The target is a DUF5133 domain-containing protein.

Target sequence: MLMPDPGFVRSLLSRYAELQMRCSERPDLKLRWQLDDVTYTLCVATGTRDIREALAVADRVLERSAQGTAAGDRSGGPAADAATP

Starting nanobody, numbered sequentially along the chain: EVQLVESGGGLVKPGGSLRLSCAASGFTVSGYTMAWFRQAPGKEREFVSAIFRFTITVYARSVKGRFTISRDNAKNSLYLQMNSLRAEDTAVYYCAAILGYLPISSKDSYDYWGQGTLVTVSS

Modelled complex:
Amino acid sequence: MLMPDPGFVRSLLSRYAELQMRCSERPDLKLRWQLDDVTYTLCVATGTRDIREALAVADRVLERSAQGTAAGDRSGGPAADAATP
Amino acid sequence: EVQLVESGGGLVKPGGSLRLSCAASGFTVSGYTMAWFRQAPGKEREFVSAIFRFTITVYARSVKGRFTISRDNAKNSLYLQMNSLRAEDTAVYYCAAILGYLPISSKDSYDYWGQGTLVTVSS
């Protein structure tokens, strides 16, 4: 899949945010592994190398979906993203 | 100039409910991570709840299931619906904002703060 599905990206962001908060409340190896796993999945889904880039791309994916920047999403070539701030 | 103004605090009996509001100006709440913190007398300010862009929410364990964070983009406002209130919820509640992500539970991460609104839960 060349373009990540907005629903999938949203679920990953929600999972990431919850795990990040839980890890900050207390040390837990299982929670850390789950956080690392969702972090990796976010990077793969967004085609990025680290979490900061992954979050930025995910944010743009959700912003484009919310704005309806095309007359429907297309799975072909990438839509021009320059019009989104 | 960025401003956050909380309202809706007051005195309520245990088991009761309150809804806090935070009116934002100088920025659009939908573009920021918005959060509620609280500070009880003699204690450090602690995280309550946050809402990310696109309505992704997190809660501290002490309030999960009882409190609901939300926002209204048309009114540029953040809300905290507090149900099943207990004496331990007595605190000054603060609205906070940051552009970006994480760490959401650290008060040092947030750039903008309101003045606070007092909630007193007393029998």
């Amino acid at each position: 899949m060349l373009m990540p599905d907005p629903g999938f990206v949203r679920s990953l962001l929600s999972r990431y945010a919850e795990l990040q908060m839980r890890c900050s409340e207390r040390p837990d190896l299982k929670l850390r592994w789950q956080l690392d796993d969702v972090t990796y999945t976010l990077c793969v889904a967004t085609g990025t190398r680290d979490i900061r880039e992954a979050l930025a791309v995910a944010d743009r994916v959700l912003e484009r979906s919310a704005q309806g920047t095309a007359a429907g999403d297309r799975s072909g070539g990438p839509a021009a993203d320059a019009a989104t701030p | 100039e960025v401003q956050l103004v909380e309202s809706g605090g007051g005195l309520v009996k245990p088991g009761g409910s309150l809804r806090l509001s935070c009116a934002a100006s100088g920025f659009t709440v939908s573009g920021y991570t918005m959060a509620w913190f609280r500070q009880a007398p003699g204690k450090e300010r602690e995280f309550v709840s946050a809402i990310f862009r696109f309505t992704i929410t997190v809660y501290a364990r002490s309030v999960k299931g009882r409190f609901t964070i939300s926002r209204d983009n048309a009114k540029n406002s953040l809300y905290l619906q507090m149900n099943s209130l207990r004496a331990e919820d007595t605190a000054v509640y603060y609205c906070a904002a940051i552009l970006g992500y994480l760490p959401i539970s650290s008060k040092d991460s947030y750039d903008y703060w309101g003045q606070g609104t007092l909630v007193t839960v007393s029998s």

Every structure and binding effect described here is a computer prediction, not a measurement.

The first step is Pro103→Tyr, in the nanobody's CDR3 loop, where the proline has no consistent contact with the target. What this swap does to predicted binding is strengthen it greatly. Tyr103 makes a backbone hydrogen bond to target Gln20, and nearby binder Tyr101 gains its own backbone bond to Gln20 along with packing against target Leu13. Proline restricts the backbone and has no amide hydrogen to donate, so the gain may owe more to removing it than to adding tyrosine. This variant becomes the template, the best design so far, on which further swaps are made.

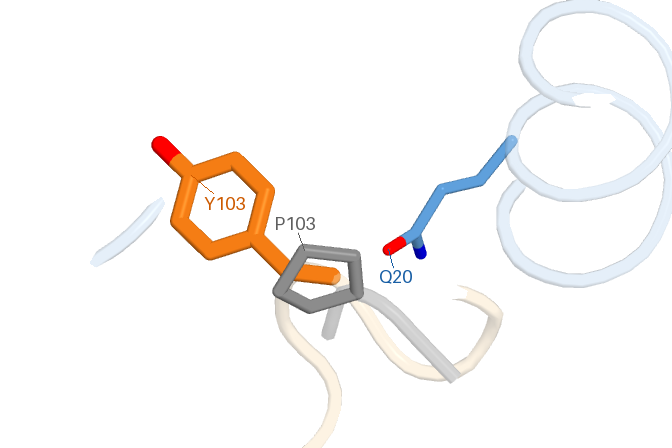
Pro103→Tyr beside target Gln20, with the old side chain in gray, the new one in orange and the target's residue in blue. Throughout, dashed lines are the polar contacts of just the one model drawn; the text goes by what most predictions agree on, which may be fewer bonds.

Further along CDR3, Ser105→Thr changes a residue that rests against target Met21 and hydrogen-bonds to Ser24. Our model suggests that the swap enhances recognition of the target. Threonine keeps those contacts and also packs against Ser24, while binder Phe52 picks up target Leu13. The extra methyl group probably makes a snugger fit without sacrificing the hydroxyl. Thr105 joins the template.

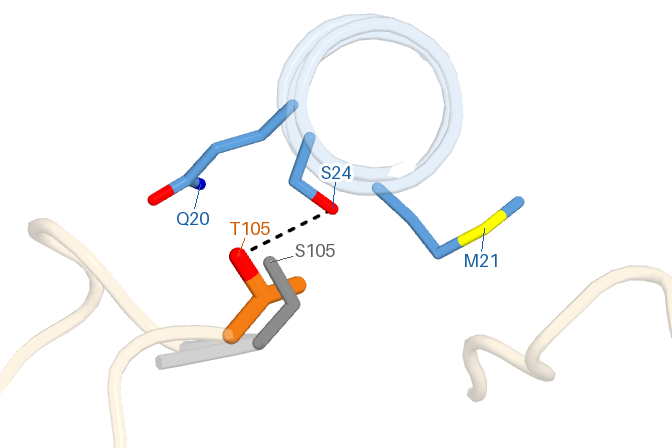
Ser105→Thr with target Gln20, Met21 and Ser24.

In CDR2, Phe54→Leu replaces a ring that lies against target Leu62, Glu63 and Ala66, at a position with a backbone hydrogen bond to target Arg10. The sequence containing Leu54 is predicted to bind far more loosely, so the template keeps phenylalanine. The model cannot place this variant reliably, which leaves no contacts to interpret. One possibility is that leucine cannot stand in for a broad, flat ring.

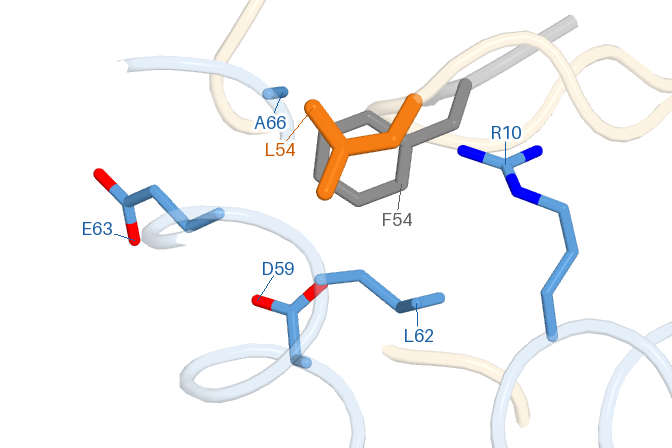
Phe54→Leu with target Arg10, Asp59, Leu62, Glu63 and Ala66.

Next door, Arg53→His swaps out a CDR2 arginine that forms salt bridges with target Asp59 and Glu63. What this does to modelled binding is weaken it sharply. Histidine touches Asp59 but bridges to neither acid, and a new salt bridge from binder Arg61 to target Glu25 does not make up the difference. Being shorter and mostly uncharged, histidine likely lacks both the reach and the charge for this acidic patch. Arg53 stays.

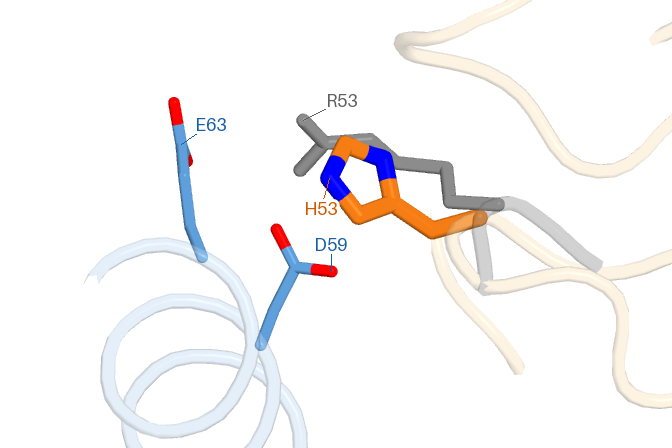
Arg53→His with target Asp59 and Glu63.

Also in CDR2, Phe52→Leu removes a ring that packs against target Leu13 and Ala17. The model suggests that this improves recognition of the target. Leu52 only grazes Ala17, binder Lys64 loses its salt bridge to target Glu18, and binder Thr105 no longer packs against target Ser24. These losses do not explain the improvement, though a smaller side chain might let the surrounding loops settle more comfortably. Leu52 is carried forward in the template.

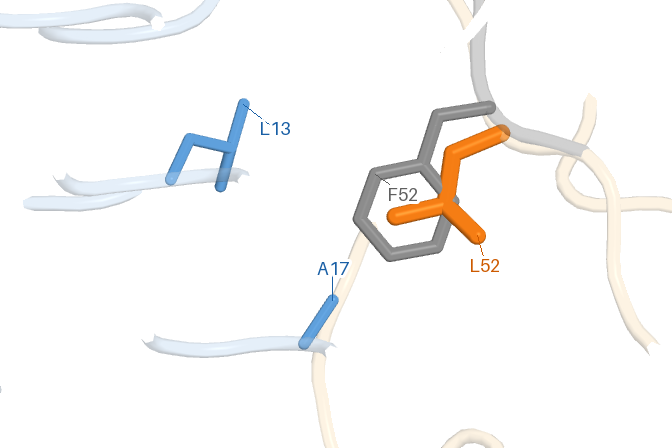
Phe52→Leu with target Leu13 and Ala17.

Thr55→Gly strips the side chain from a CDR2 residue whose link to the target is a backbone hydrogen bond with Arg10. The sequence containing Gly55 is expected to bind about as tightly as the template, which keeps threonine. Glycine loses the bond and only brushes Arg10, while the salt bridge from binder Lys64 to target Glu18 returns. The threonine side chain seems to contribute little.

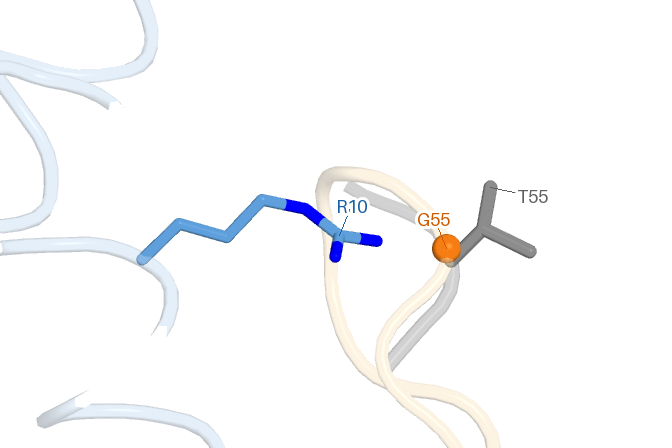
Thr55→Gly with target Arg10.

Back in CDR3, Tyr101→Ile changes a residue that packs against target Leu13, Leu55 and Asp59, hydrogen-bonds to Asp59 and makes a backbone bond to Gln20. The swap's computed effect on binding is to weaken it severely. Isoleucine holds on to Gln20 and Leu55 and adds target Tyr16, but gives up Leu13 and Asp59, and binder Ile104 comes away from target Ala17. Tyrosine probably suits this spot because its ring covers the leucines while its hydroxyl reaches the acid. The template retains it.

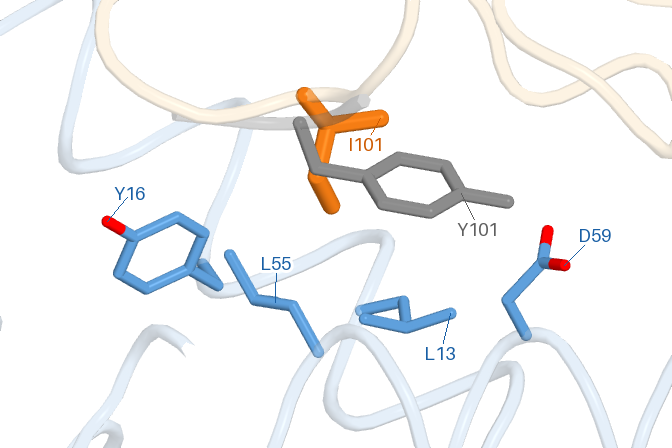
Tyr101→Ile with target Leu13, Tyr16, Leu55 and Asp59.

Leu102→Arg puts a charge on a CDR3 position that nestles against the target's Ile51, Arg52 and Leu55. Our model suggests that recognition of the target is essentially unaffected. Of those partners, the new arginine keeps only Leu55. Its flexible hydrocarbon stem may supply enough of leucine's greasy surface, but with nothing gained, Leu102 remains.

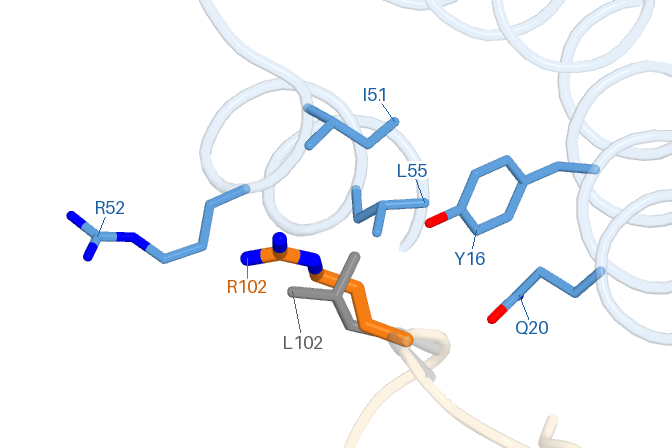
Leu102→Arg with target Tyr16, Gln20, Ile51, Arg52 and Leu55.

The next step is Phe54→Arg. In the current template, this CDR2 ring lies across target Asp59, Leu62 and Glu63, with the backbone bonded to Arg10. The sequence containing Arg54 is predicted to bind much more loosely and is set aside. Arginine keeps the backbone bond and still meets Leu62 and Glu63, but loses Asp59 and forms no salt bridge. Despite the neighboring acids, this position appears to reward flat, nonpolar packing over positive charge.

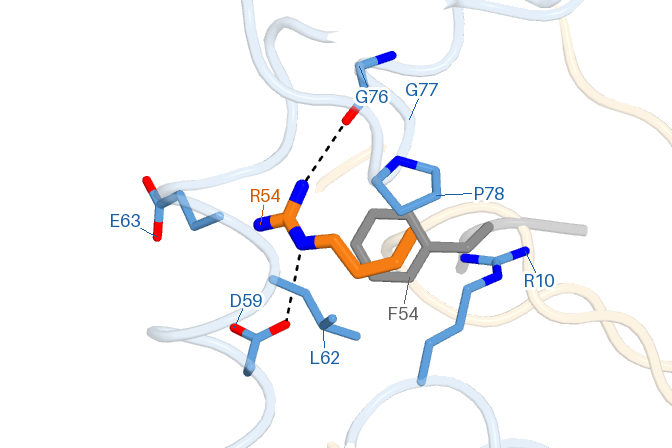
Phe54→Arg with target residues including Arg10, Asp59, Leu62 and Glu63.

Arg53→Glu reverses the charge of the CDR2 residue that pairs with target Asp59 and Glu63. What the reversal does to predicted binding is weaken it drastically. The salt bridges vanish, Glu53 sits near the similarly negative Asp59, and binder Phe54 loses its contact with that residue too. Repulsion probably adds to the cost, although the histidine result suggests that losing the bridges is damaging enough. The template keeps Arg53.

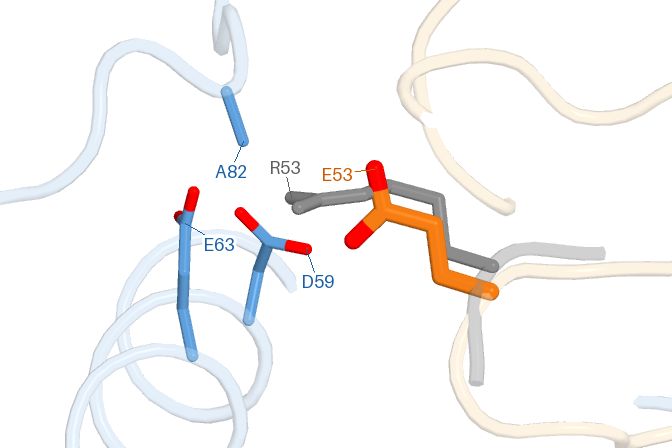
Arg53→Glu with target Asp59, Glu63 and Ala82.

Phe54→Tyr adds a hydroxyl to the CDR2 ring that covers target Asp59, Leu62 and Glu63. The model suggests that this hinders recognition, though less than leucine or arginine does. Tyrosine preserves the backbone bond to target Arg10 and the packing against Leu62 and Glu63. It trades packing against Asp59 for a hydrogen bond, and also bonds to the backbone of Asp59 and Glu63. New hydrogen bonds need not be a net gain, and here they may fail to repay the cost of pulling the hydroxyl out of water. Phe54 stays.

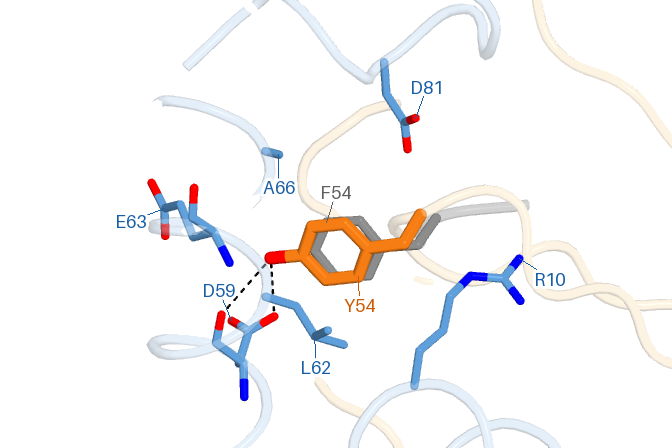
Phe54→Tyr with target residues including Arg10, Asp59, Leu62, Glu63 and Ala66.

At the far end of CDR2, Tyr59→Met alters a binder residue that only skims target Met21. The sequence containing Met59 binds with roughly unchanged tightness in the model. Methionine makes the same glancing contact, so the position is probably too peripheral for this swap to matter. The template is left as it is.

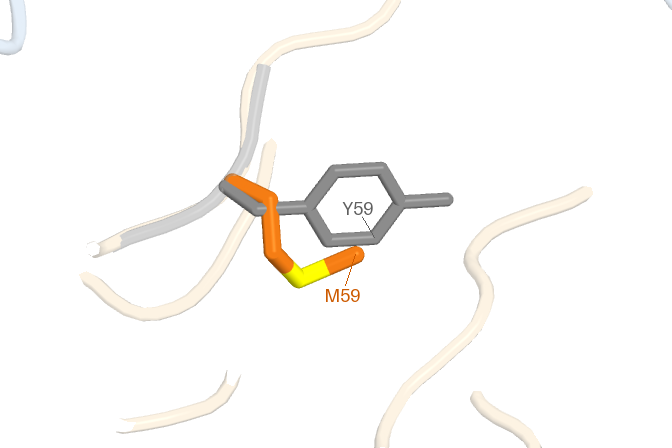
Tyr59→Met, with the old binder laid onto the new pose and no target residue near enough to draw.

Ile104→His changes a CDR3 residue that sits against target Ala17 and makes a backbone hydrogen bond to Gln20. What the swap does to computed binding is weaken it greatly. The nanobody shifts on the target, leaving His104 in faint contact with Gln20. Binder Tyr103 now packs against Ala17 and bonds to its backbone, but binder Tyr101 loses target Leu13 and its hydrogen bonds to Gln20 and Asp59. A polar ring likely fits poorly over the small, nonpolar alanine and unsettles the loop. Ile104 is kept.

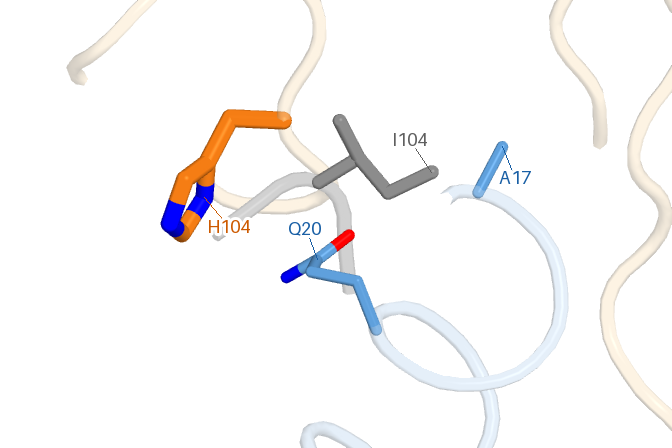
Ile104→His with target Ala17 and Gln20.

Thr55→Glu places an acid at the CDR2 position whose backbone bonds to target Arg10. Our model suggests that this makes little difference to recognition. The backbone bond persists, and no salt bridge to the arginine appears. As with glycine, side-chain identity seems unimportant here, and the template continues with Thr55.

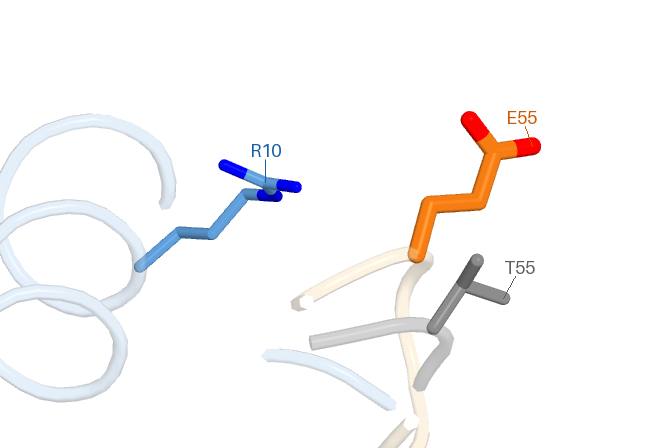
Thr55→Glu with target Arg10.

Tyr101→Ala trims away the CDR3 ring that touches target Leu13, Leu55 and Asp59, along with its hydrogen bond to Asp59. The sequence containing Ala101 is predicted to bind more loosely, so Tyr101 stays. Alanine retains Leu55 and the backbone bond to target Gln20 but loses Leu13 and Asp59, while binder Arg53 gains packing against Asp59. The penalty is smaller than with isoleucine, perhaps because alanine simply leaves a gap, whereas a branched side chain also crowds the loop.

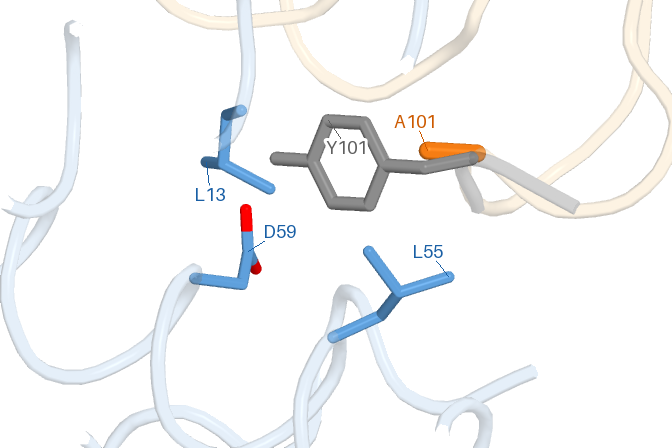
Tyr101→Ala with target Leu13, Leu55 and Asp59.

Phe54→Ile puts a branched hydrophobic side chain in place of the CDR2 ring lying over target Asp59, Leu62 and Glu63. Its effect on modelled binding is to weaken it substantially. Isoleucine keeps target Leu62 and the backbone bond to Arg10, and picks up Leu13, but lets go of Asp59 and Glu63. Binder Leu102 also loses target Arg52. Together with the leucine result, this suggests that being hydrophobic is not enough without the ring's shape. The template holds on to Phe54.

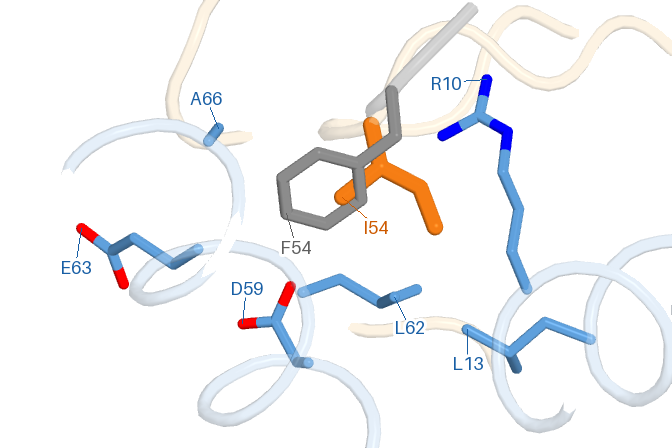
Phe54→Ile with target Arg10, Leu13, Asp59, Leu62, Glu63 and Ala66.

Leu102→Trp enlarges the CDR3 side chain that meets target Ile51, Arg52 and Leu55. The model suggests that this strongly hinders recognition, and the swap is dropped. Tryptophan still touches Ile51 and Arg52 but loses Leu55, the contact that the tolerated arginine preserves. Its rigid bulk may be unable to tuck in where a slimmer side chain can.

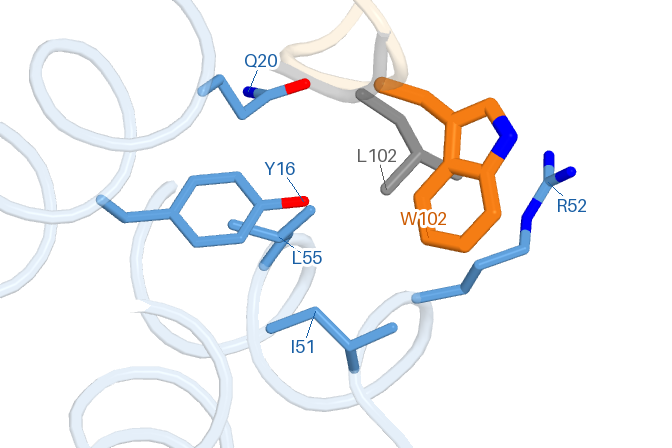
Leu102→Trp with target Tyr16, Gln20, Ile51, Arg52 and Leu55.

The best design of the series combines Pro103→Tyr, Ser105→Thr and Phe52→Leu. It ranks far above the starting nanobody in predicted binding, and its interface is modelled with confidence.

Final sequence: EVQLVESGGGLVKPGGSLRLSCAASGFTVSGYTMAWFRQAPGKEREFVSAILRFTITVYARSVKGRFTISRDNAKNSLYLQMNSLRAEDTAVYYCAAILGYLYITSKDSYDYWGQGTLVTVSS

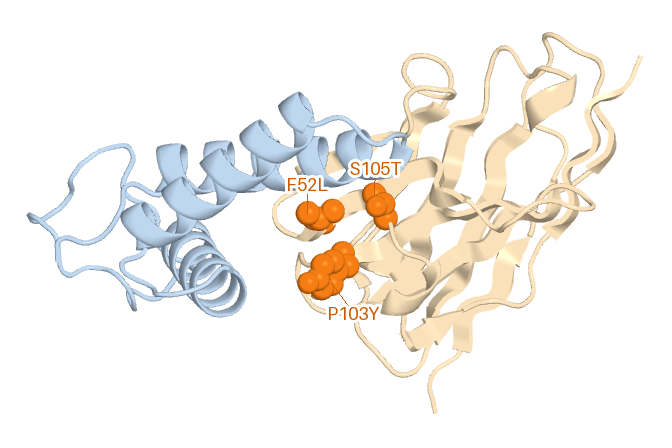
The final complex, with the target in pale blue, the binder in pale orange and the side chains that differ from the start as orange spheres.

Against this target, the predictions favor an interface carried by binder positions 53 and 54 in CDR2 and 101 and 104 in CDR3. Position 53 does best with a long, positive arginine to pair with target Asp59 and Glu63. Position 54 prefers a plain phenylalanine ring over those acids and Leu62. Position 101 favors tyrosine, which combines packing against target Leu13 and Leu55 with a hydrogen bond to Asp59, and position 104 favors nonpolar isoleucine against target Ala17.

Around that core, the model prefers a CDR3 backbone able to bond to target Gln20, with tyrosine rather than proline at binder position 103. It also prefers threonine at 105, beside target Met21 and Ser24, and leucine over phenylalanine at binder position 52. The binder's positions 55 and 59 tolerate the swaps tried, and 102 accepts leucine or arginine. The predictions argue against removing or reversing the charge at 53, replacing or hydroxylating the ring at 54, losing the tyrosine at 101, and introducing tryptophan at 102 or histidine at 104.